Scientist: The target is a GCN5-like N-acetyltransferase from Lactobacillales: MRVHTGSETWQHAAALYIRLNVFVLERGIAIEDEFDDNDEPDRVYTVVYSDDGQPAATGRFQTIDDQTMRPGRIATLKAFRGQHLGAQVIVELETYGKAHGYTKSLIHSELTAQGFYERQGYHVVSDIYEEDGVPCVNVAKDL

The starting antibody Fv, numbered sequentially along each chain, is: VH: QVQLVQSGAEVKKPGSSVKVSCKASGGSFLSYPMHWVRQAPGQGLEWIGRILPLFDITNYNQKFKGRATITADKSTSTAYMELSSLRSEDTAVYYCARVNGKPDYLLDYWGQGTLVTVSS VL: QIQLTQSPSSLSASVGDRVTITCSASSSRAEMYWYQQKPGKAPKAWIYYTSNLESGVPSRFSGSGSGTDYTLTISSLQPEDFATYYCQQKQRSRFTFGGGTKVEIK

Predicted starting complex, target first:
């Protein structure tokens, strides 16, 4: 497995390919809802590639302020699930954020994913809220 | 520095259409979404919809779906909002607005506004 | 669809007063955004992610809240603060504005 974090055109293509398959095709989210204002050309993504170069997992780097990063759009292609690639994506996004001066990470988590982020050292920092009928919670970590 | 310059004021009759333009300069047009927001006299702000110019992906407030059409001309860096079947309650100032290259979804750049008056 | 209700719809206050404006969402939100608008002008971005002040916003402004209830507070009202304030939420790529709170000089 090879990991890259960057904003190259080929990196965008890999990240959006994973998200199209996972969020649009598998989960049925509308294209106009999935691809949003944060997918501009300068956006930084982490992508995990298989040894033969296939994109396998991704995450999107965002920020709230000068000290707080906000990772999102964490997805792993179905064929690559069960290999801890989601956790690897989070570690790589955190490493990138630390290298760029961020000291905090905040994630808008679906409630069903709370345990996954808690295993990465995140803790709950909000009440439960709903996004399109899906219960969500904010989780945060000091880097 | 991003600037958004809108077309001039319009007076329209009920049942007709209006097409407002918004020309962007001083920044990448394709890279950032363009939002449309209106404000009736003495009233609050109302989001109409937005376009991602690179992919021509639009999203609309359900209230305007079927009447509003948002488009972009990449060659002129110009977004358009067309509203059909106009009624007197569509009298408003129409704004285009854009985020400031940052990922925070805050509408930092606004056009000067276009007054559309619908009267018989 | 998320609805935002601002309270009060208008208020009168004196220079130096503490002013609090509320924004209630029809369901819980992750964060809230605020805009200032003066008569005849386009709105200005003011507060993002609930509590972060936009560049150039005076420190007498603050934002707070969670769940369904959010506030904008002005600790000591100044003459330049007389304006209408709007809250705004996003739901993916969709935006909703509150009805506005007009702050007037007493």
């Amino acid at each position: 497995m090879r990991v890259h974090t960057g904003s190259e055109t080929w990196q965008h293509a890999a990240a959006l390919y994973i998200r199209l398959n996972v969020f649009v095709l598998e989960r049925g989210i509308a294209i106009e809802d999935e691809f949003d204002d944060n997918d501009e050309p300068d956006r930084v993504y982490t992508v995990v590639y298989s040894d033969d170069g296939q994109p396998a997992a991704t995450g999107r780097f965002q920020t709230i302020d000068d000290q707080t990063m906000r990772p999102g759009r964490i997805a792993t292609l179905k064929a690559f699930r069960g290999q801890h690639l989601g956790a690897q994506v989070i570690v790589e996004l955190e490493t990138y954020g630390k290298a760029h001066g961020y000291t905090k990470s905040l994630i808008h988590s679906e409630l069903t994913a709370q345990g996954f982020y808690e295993r990465q050292g995140y803790h709950v920092v909000s009440d439960i809220y709903e996004e399109d009928g899906v219960p969500c919670v904010n989780v945060a970590k000091d880097l | 520095q991003v600037q958004l310059v809108q077309s001039g004021a319009e007076v329209k009759k009920p049942g007709s259409s209006v097409k407002v333009s918004c020309k962007a300069s001083g920044g990448s047009f394709l890279s950032y979404p363009m939002h449309w927001v209106r404000q009736a006299p003495g009233q609050g702000l109302e989001w109409i919809g937005r376009i991602l110019p690179l992919f021509d992906i639009t999203n609309y407030n359900q209230k305007f779906k079927g009447r509003a059409t948002i488009t972009a001309d990449k060659s002129t860096s110009t977004a358009y909002m067309e509203l059909s079947s106009l009624r007197s309650e569509d009298t408003a100032v129409y704004y285009c607005a854009r985020v400031n290259g940052k990922p925070d979804y805050l509408l930092d750049y606004w056009g000067q506004g276009t007054l559309v008056t619908v009267s018989s | 669809q998320i609805q935002l209700t601002q309270s009060p719809s208008s208020l009168s206050a004196s220079v130096g007063d503490r002013v609090t404006i509320t924004c209630s969402a029809s369901s819980s939100r992750a964060e809230m955004y605020w805009y200032q608008q003066k008569p005849g002008k386009a709105p200005k971005a003011w507060i993002y992610y609930t509590s972060n002040l936009e560049s150039g916003v005076p420190s007498r402004f603050s934002g707070s809240g969670s769940g369904t209830d959010y506030t904008l507070t002005i600790s000591s009202l100044q003459p330049e603060d007389f304006a209408t304030y709007y809250c705004q939420q996003k739901q993916r790529s969709r935006f909703t504005f509150g009805g506005g709170t007009k702050v007037e000089i007493k």

What is the site like?

Colleague: Largely acidic. VH meets target E32, D33 and the loop from D37 to P41. VL also reaches target D33, along with I64, R70, H108 and the stretch from Y129 to D132. The structures and binding changes here are all computational predictions, not observations.

Scientist: The first step is VL E31L, in CDR-L1, where the glutamate grazes target H108. What happens?

Colleague: It is a poorer predicted binder than the start. No reliable pose emerges, so contacts cannot explain the loss.

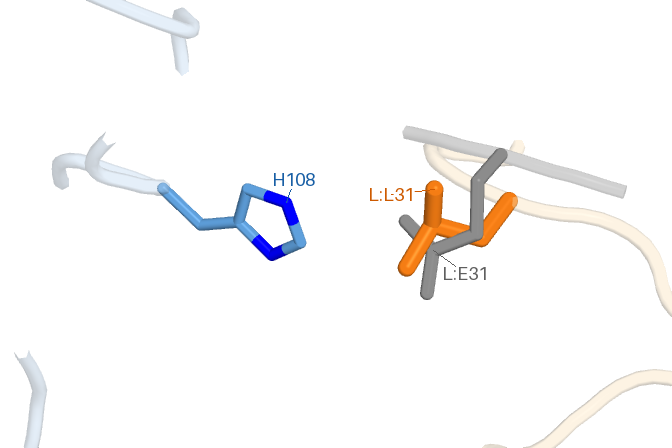
VL E31L beside target H108, with the old side chain gray, the new one orange and target residues blue. Each close-up shows one of several predicted models, with close polar atoms joined by dashes; the text goes by what most predictions agree on, which may be fewer bonds.

Scientist: What about VH I57L, in CDR-H2? The isoleucine rests against target E32.

Colleague: That gives a better predicted binder, which becomes the current lead. Leucine touches target I31 as well as E32, perhaps because branching farther from the backbone spreads its nonpolar surface across both.

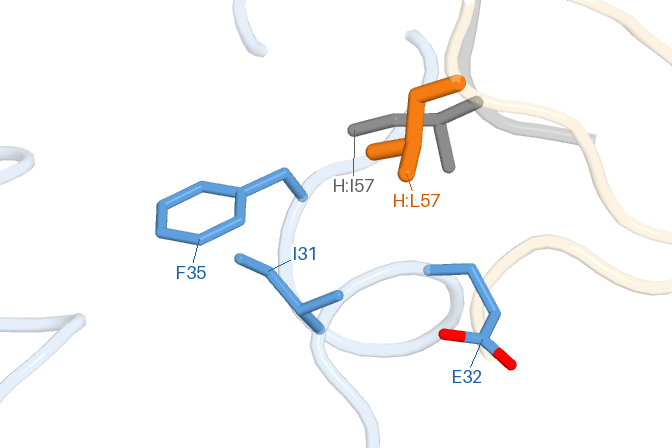
VH I57L with target I31, E32 and F35.

Scientist: And VH H35I? This CDR-H1 histidine hydrogen-bonds to target D37.

Colleague: The result is a far poorer predicted binder than the current lead, with no dependable pose. Isoleucine's side chain cannot donate a hydrogen bond, which probably deprives the carboxylate of a partner.

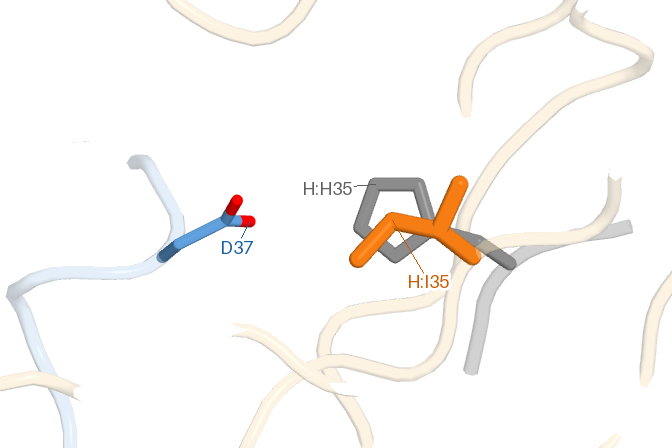
VH H35I with target D37.

Scientist: VL E31H again replaces the glutamate that brushes target H108. How does it fare?

Colleague: It is a poorer predicted binder, and its placement is uncertain. Both leucine and histidine remove a negative charge, so that charge may matter, though such a faint contact does not show why.

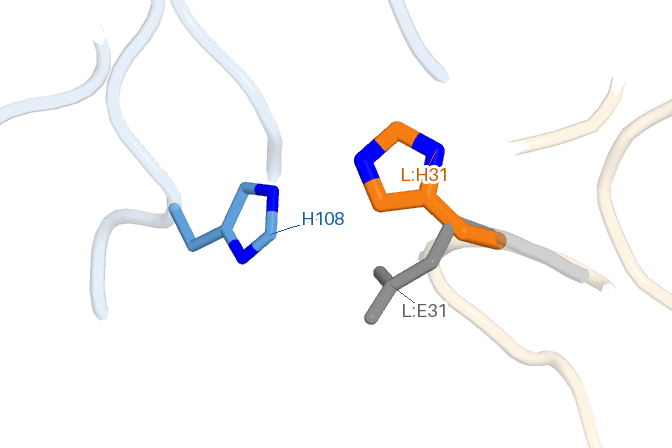
VL E31H with target H108.

Scientist: Next is VL R92K, in CDR-L3. The arginine lies against target I29 and D33 and forms a salt bridge with D132, near the target's positive R73.

Colleague: This swap makes a far poorer predicted binder, without a settled pose. Lysine keeps the charge, so arginine's reach or its flat, hydrogen-bonding guanidinium group may be what counts.

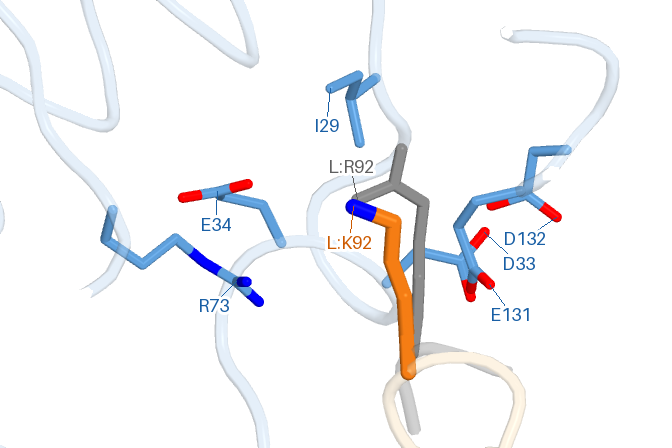
VL R92K with target I29, D33, E34, R73, E131 and D132.

Scientist: What of VH R50K? That CDR-H2 arginine hydrogen-bonds to the target backbone at E32 and F35.

Colleague: It is a far poorer predicted binder and cannot be placed reliably. Arginine can span separate backbone carbonyls, which lysine's single amino group probably cannot match here.

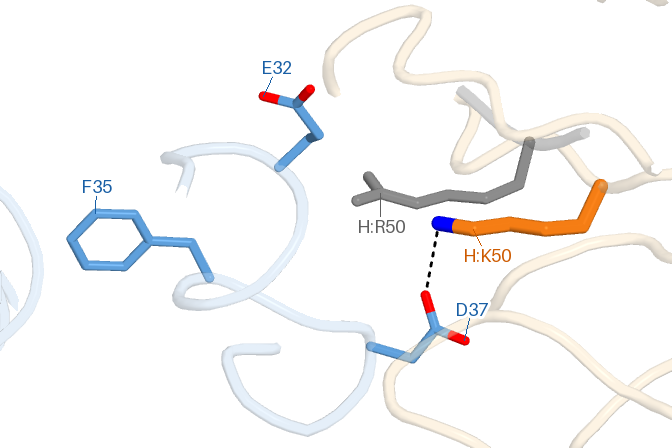
VH R50K with target E32, F35 and D37.

Scientist: And VL R92N, replacing the arginine that touches target I29 and D33 and pairs with D132?

Colleague: Asparagine yields a far poorer predicted binder, with no trustworthy pose. Short and neutral, it cannot form the salt bridge and likely loses packing too.

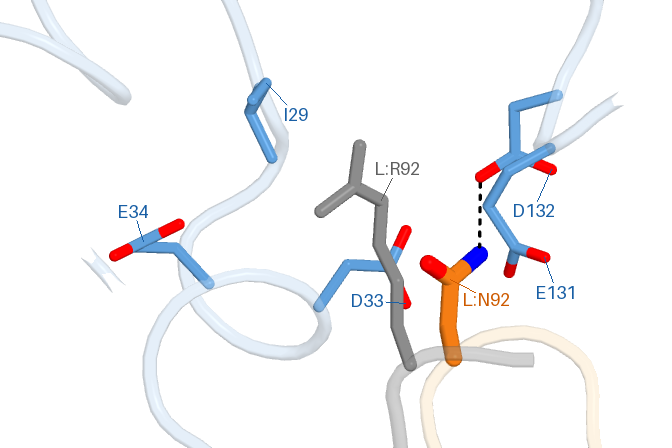
VL R92N with target I29, D33, E34, E131 and D132.

Scientist: VL R29V changes a CDR-L1 arginine that forms a salt bridge with target E131. What follows?

Colleague: A far better predicted binder, now the current lead, with VH I57L retained. Valine only skims target Y129 and E130, and VL Q91 loses its hydrogen bond to target D132. However, VL S28 gains a backbone-to-backbone hydrogen bond with target E130, VL Y49 meets target H108, and VH F55 meets target H12. The smaller residue may let the Fv seat better, outweighing the lost charge pair.

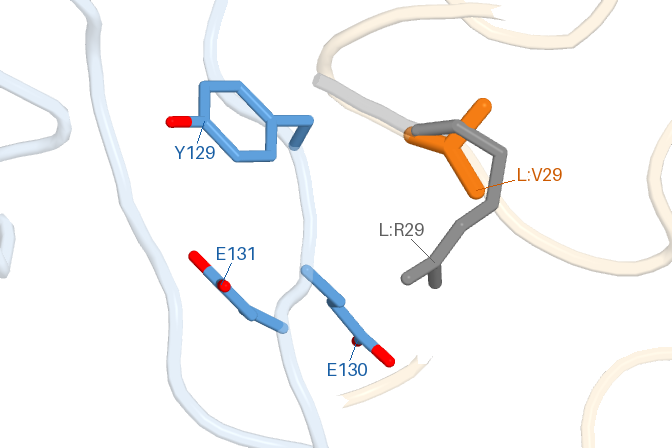
VL R29V with target Y129, E130 and E131.

Scientist: How does VL R92K do in this background? The arginine now contacts target D33, forms salt bridges with E34 and D132, and sits near target R27 and R73.

Colleague: Again it is a far poorer predicted binder with an unresolved pose. The repeat strengthens the inference that positive charge alone is not enough.

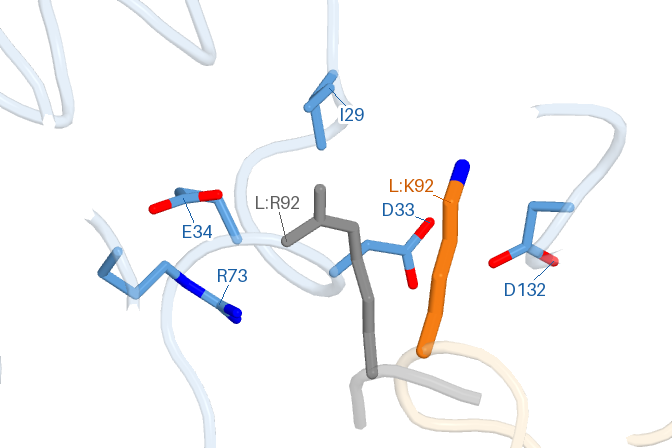
VL R92K with target I29, D33, E34, R73 and D132.

Scientist: Then VL S28D, in CDR-L1? Serine leans on target Y129 and makes that backbone bond with E130.

Colleague: The variant is a far poorer predicted binder. Aspartate still touches target Y129, but the backbone bond disappears. VH F55 leaves target H12 and L16, and VH L57 leaves target F35, although VH S31 picks up target P41. An added negative charge beside this acidic stretch may push the Fv out of position.

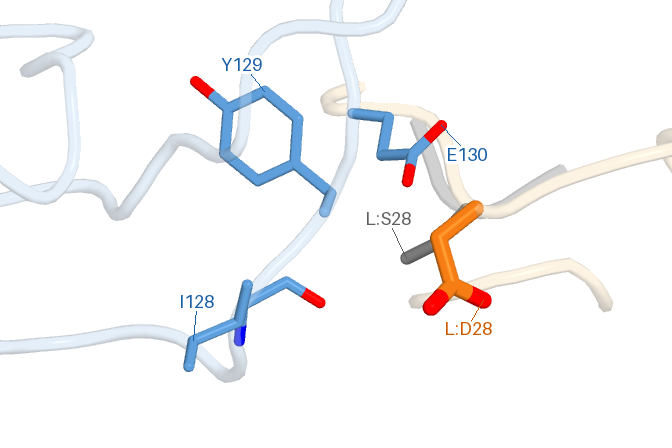
VL S28D with target I128, Y129 and E130.

Scientist: What does VH L30V do? This CDR-H1 leucine just reaches target P41.

Colleague: It produces a poorer predicted binder. Valine has no lasting target contact, and VH F55 loses target H12. Yet VH S31 gains target P41, VH D104 bonds to the backbone of target T63, and VL Q91 meets target E131. These mixed changes do not explain the decline.

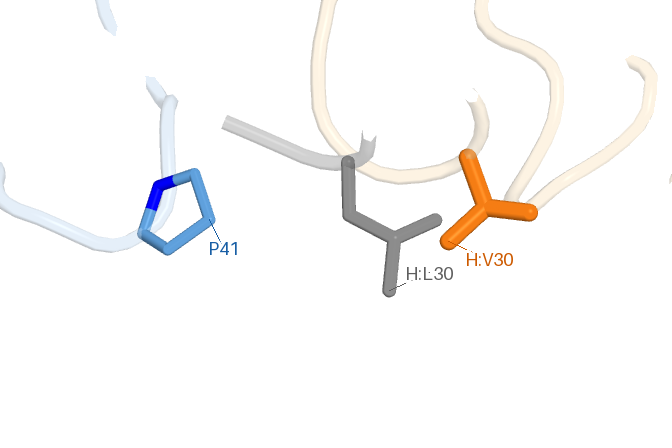
VH L30V with target P41.

Scientist: In the same loop, how about VH P33A? The proline sits against target D37.

Colleague: Alanine makes a better predicted binder and joins the current lead. It keeps that contact, while the backbone of VH G101 gains a hydrogen bond to target R43. VL R92 loses its salt bridge with target E34 but also its closeness to the target's like-charged R73. Removing proline's ring may let the neighboring loops settle more comfortably.

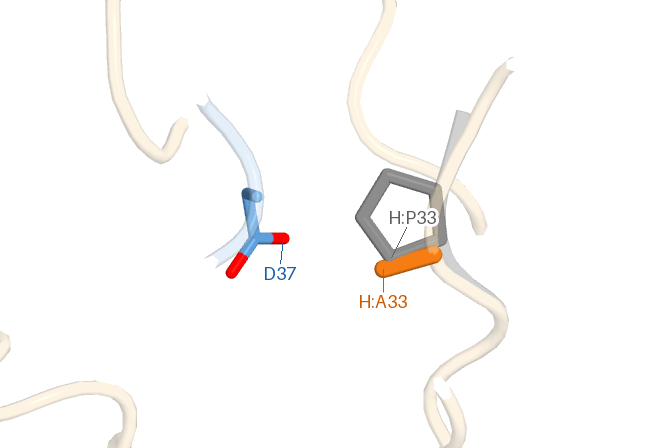
VH P33A with target D37.

Scientist: And VH L57V? The leucine now covers target I31, E32 and F35.

Colleague: That is a poorer predicted binder. Valine reaches only target E32, while VL R92 returns to target E34 and R73. Like the original isoleucine, valine branches near the backbone, which seems to limit coverage of this hydrophobic patch.

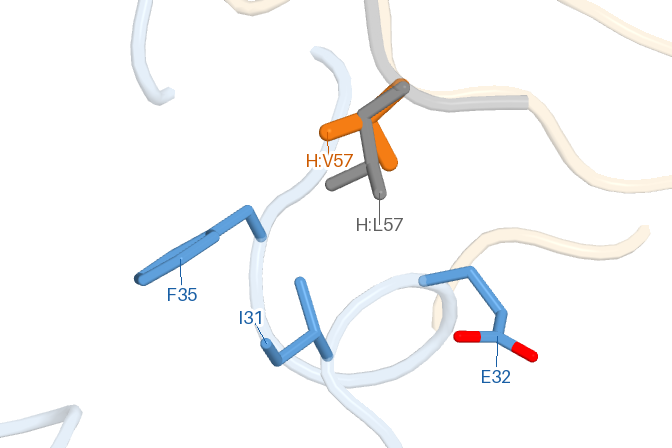
VH L57V with target I31, E32 and F35.

Scientist: What comes of VH S31Y, where the CDR-H1 serine lightly touches target E40 and P41?

Colleague: A far poorer predicted binder. Tyrosine lies against target P41, but VH L54 loses that residue, VH F55 loses target H12, and VH Y105 loses target D37. Salt bridges form from VH D104 to target R43 and from VL R92 to target E34, with target R73 close again. The bulky ring probably disturbs more packing than it supplies.

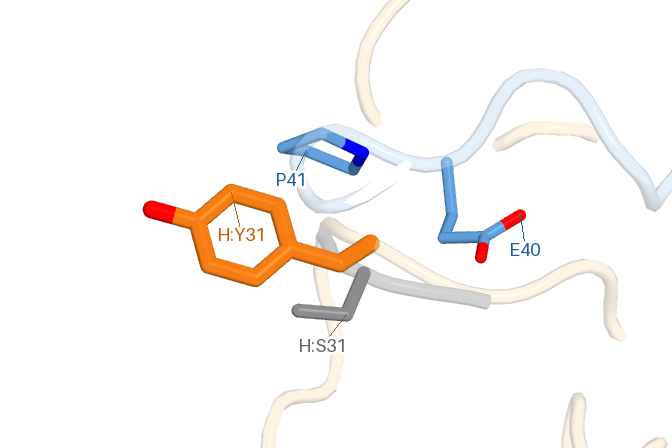
VH S31Y with target E40 and P41.

Scientist: How about VH R50Q, at the arginine bonded to the backbone of target E32 and F35?

Colleague: Glutamine gives a far poorer predicted binder, with no convincing pose. It can donate hydrogen bonds but, like lysine, lacks the guanidinium group that apparently fits here.

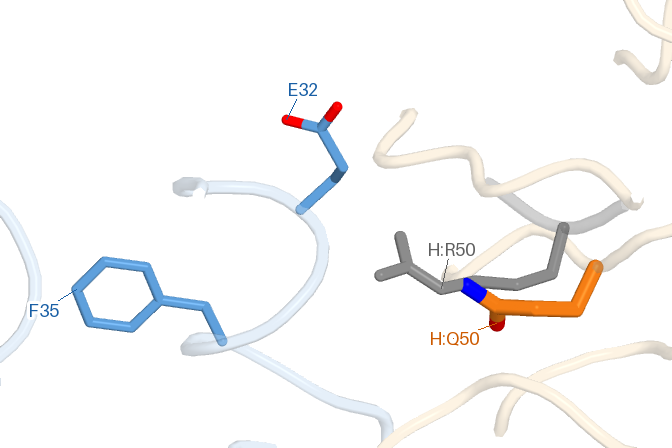
VH R50Q with target E32 and F35.

Scientist: Which design ranks highest overall?

Colleague: VH P33A+I57L with VL R29V, a far better predicted binder than the start, with a confidently modelled interface: VH: QVQLVQSGAEVKKPGSSVKVSCKASGGSFLSYAMHWVRQAPGQGLEWIGRILPLFDLTNYNQKFKGRATITADKSTSTAYMELSSLRSEDTAVYYCARVNGKPDYLLDYWGQGTLVTVSS VL: QIQLTQSPSSLSASVGDRVTITCSASSSVAEMYWYQQKPGKAPKAWIYYTSNLESGVPSRFSGSGSGTDYTLTISSLQPEDFATYYCQQKQRSRFTFGGGTKVEIK

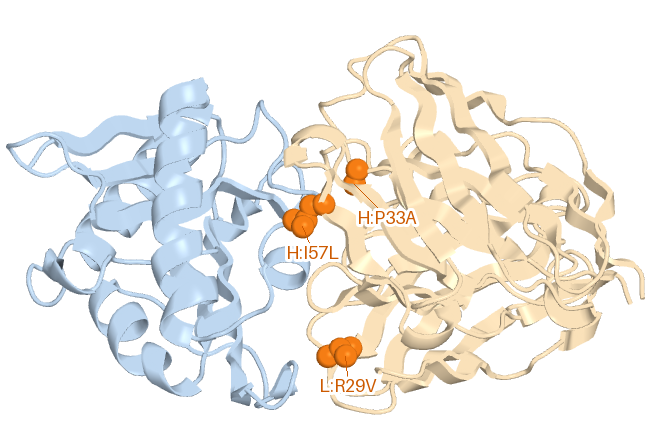
The final complex, with the target pale blue, the binder pale orange and side chains that differ from the start as orange spheres.

Scientist: So what does this target want from a binder?

Colleague: The predictions favor well-placed hydrogen-bond donors: histidine at VH 35 for target D37, arginine at VH 50 for the backbone of target E32 and F35, and arginine at VL 92 for target D132. VH Y105 also bonds to target D36 and N38, while salt bridges join VH D104, VL K90 and VL R94 to target R70, D36 and D33 respectively, though no swap tests those.

Around these, they favor leucine at VH 57 for target I31 and F35, alanine at VH 33 and valine at VL 29, with VH L30, VL E31 and the serines at VH 31 and VL 28 retained. They disfavor replacing either key arginine, even with lysine, adding negative charge at VL 28, adding bulk at VH 31, or branching near the backbone at VH 57. Even on this acidic surface, a positive charge appears to help only where its side chain fits.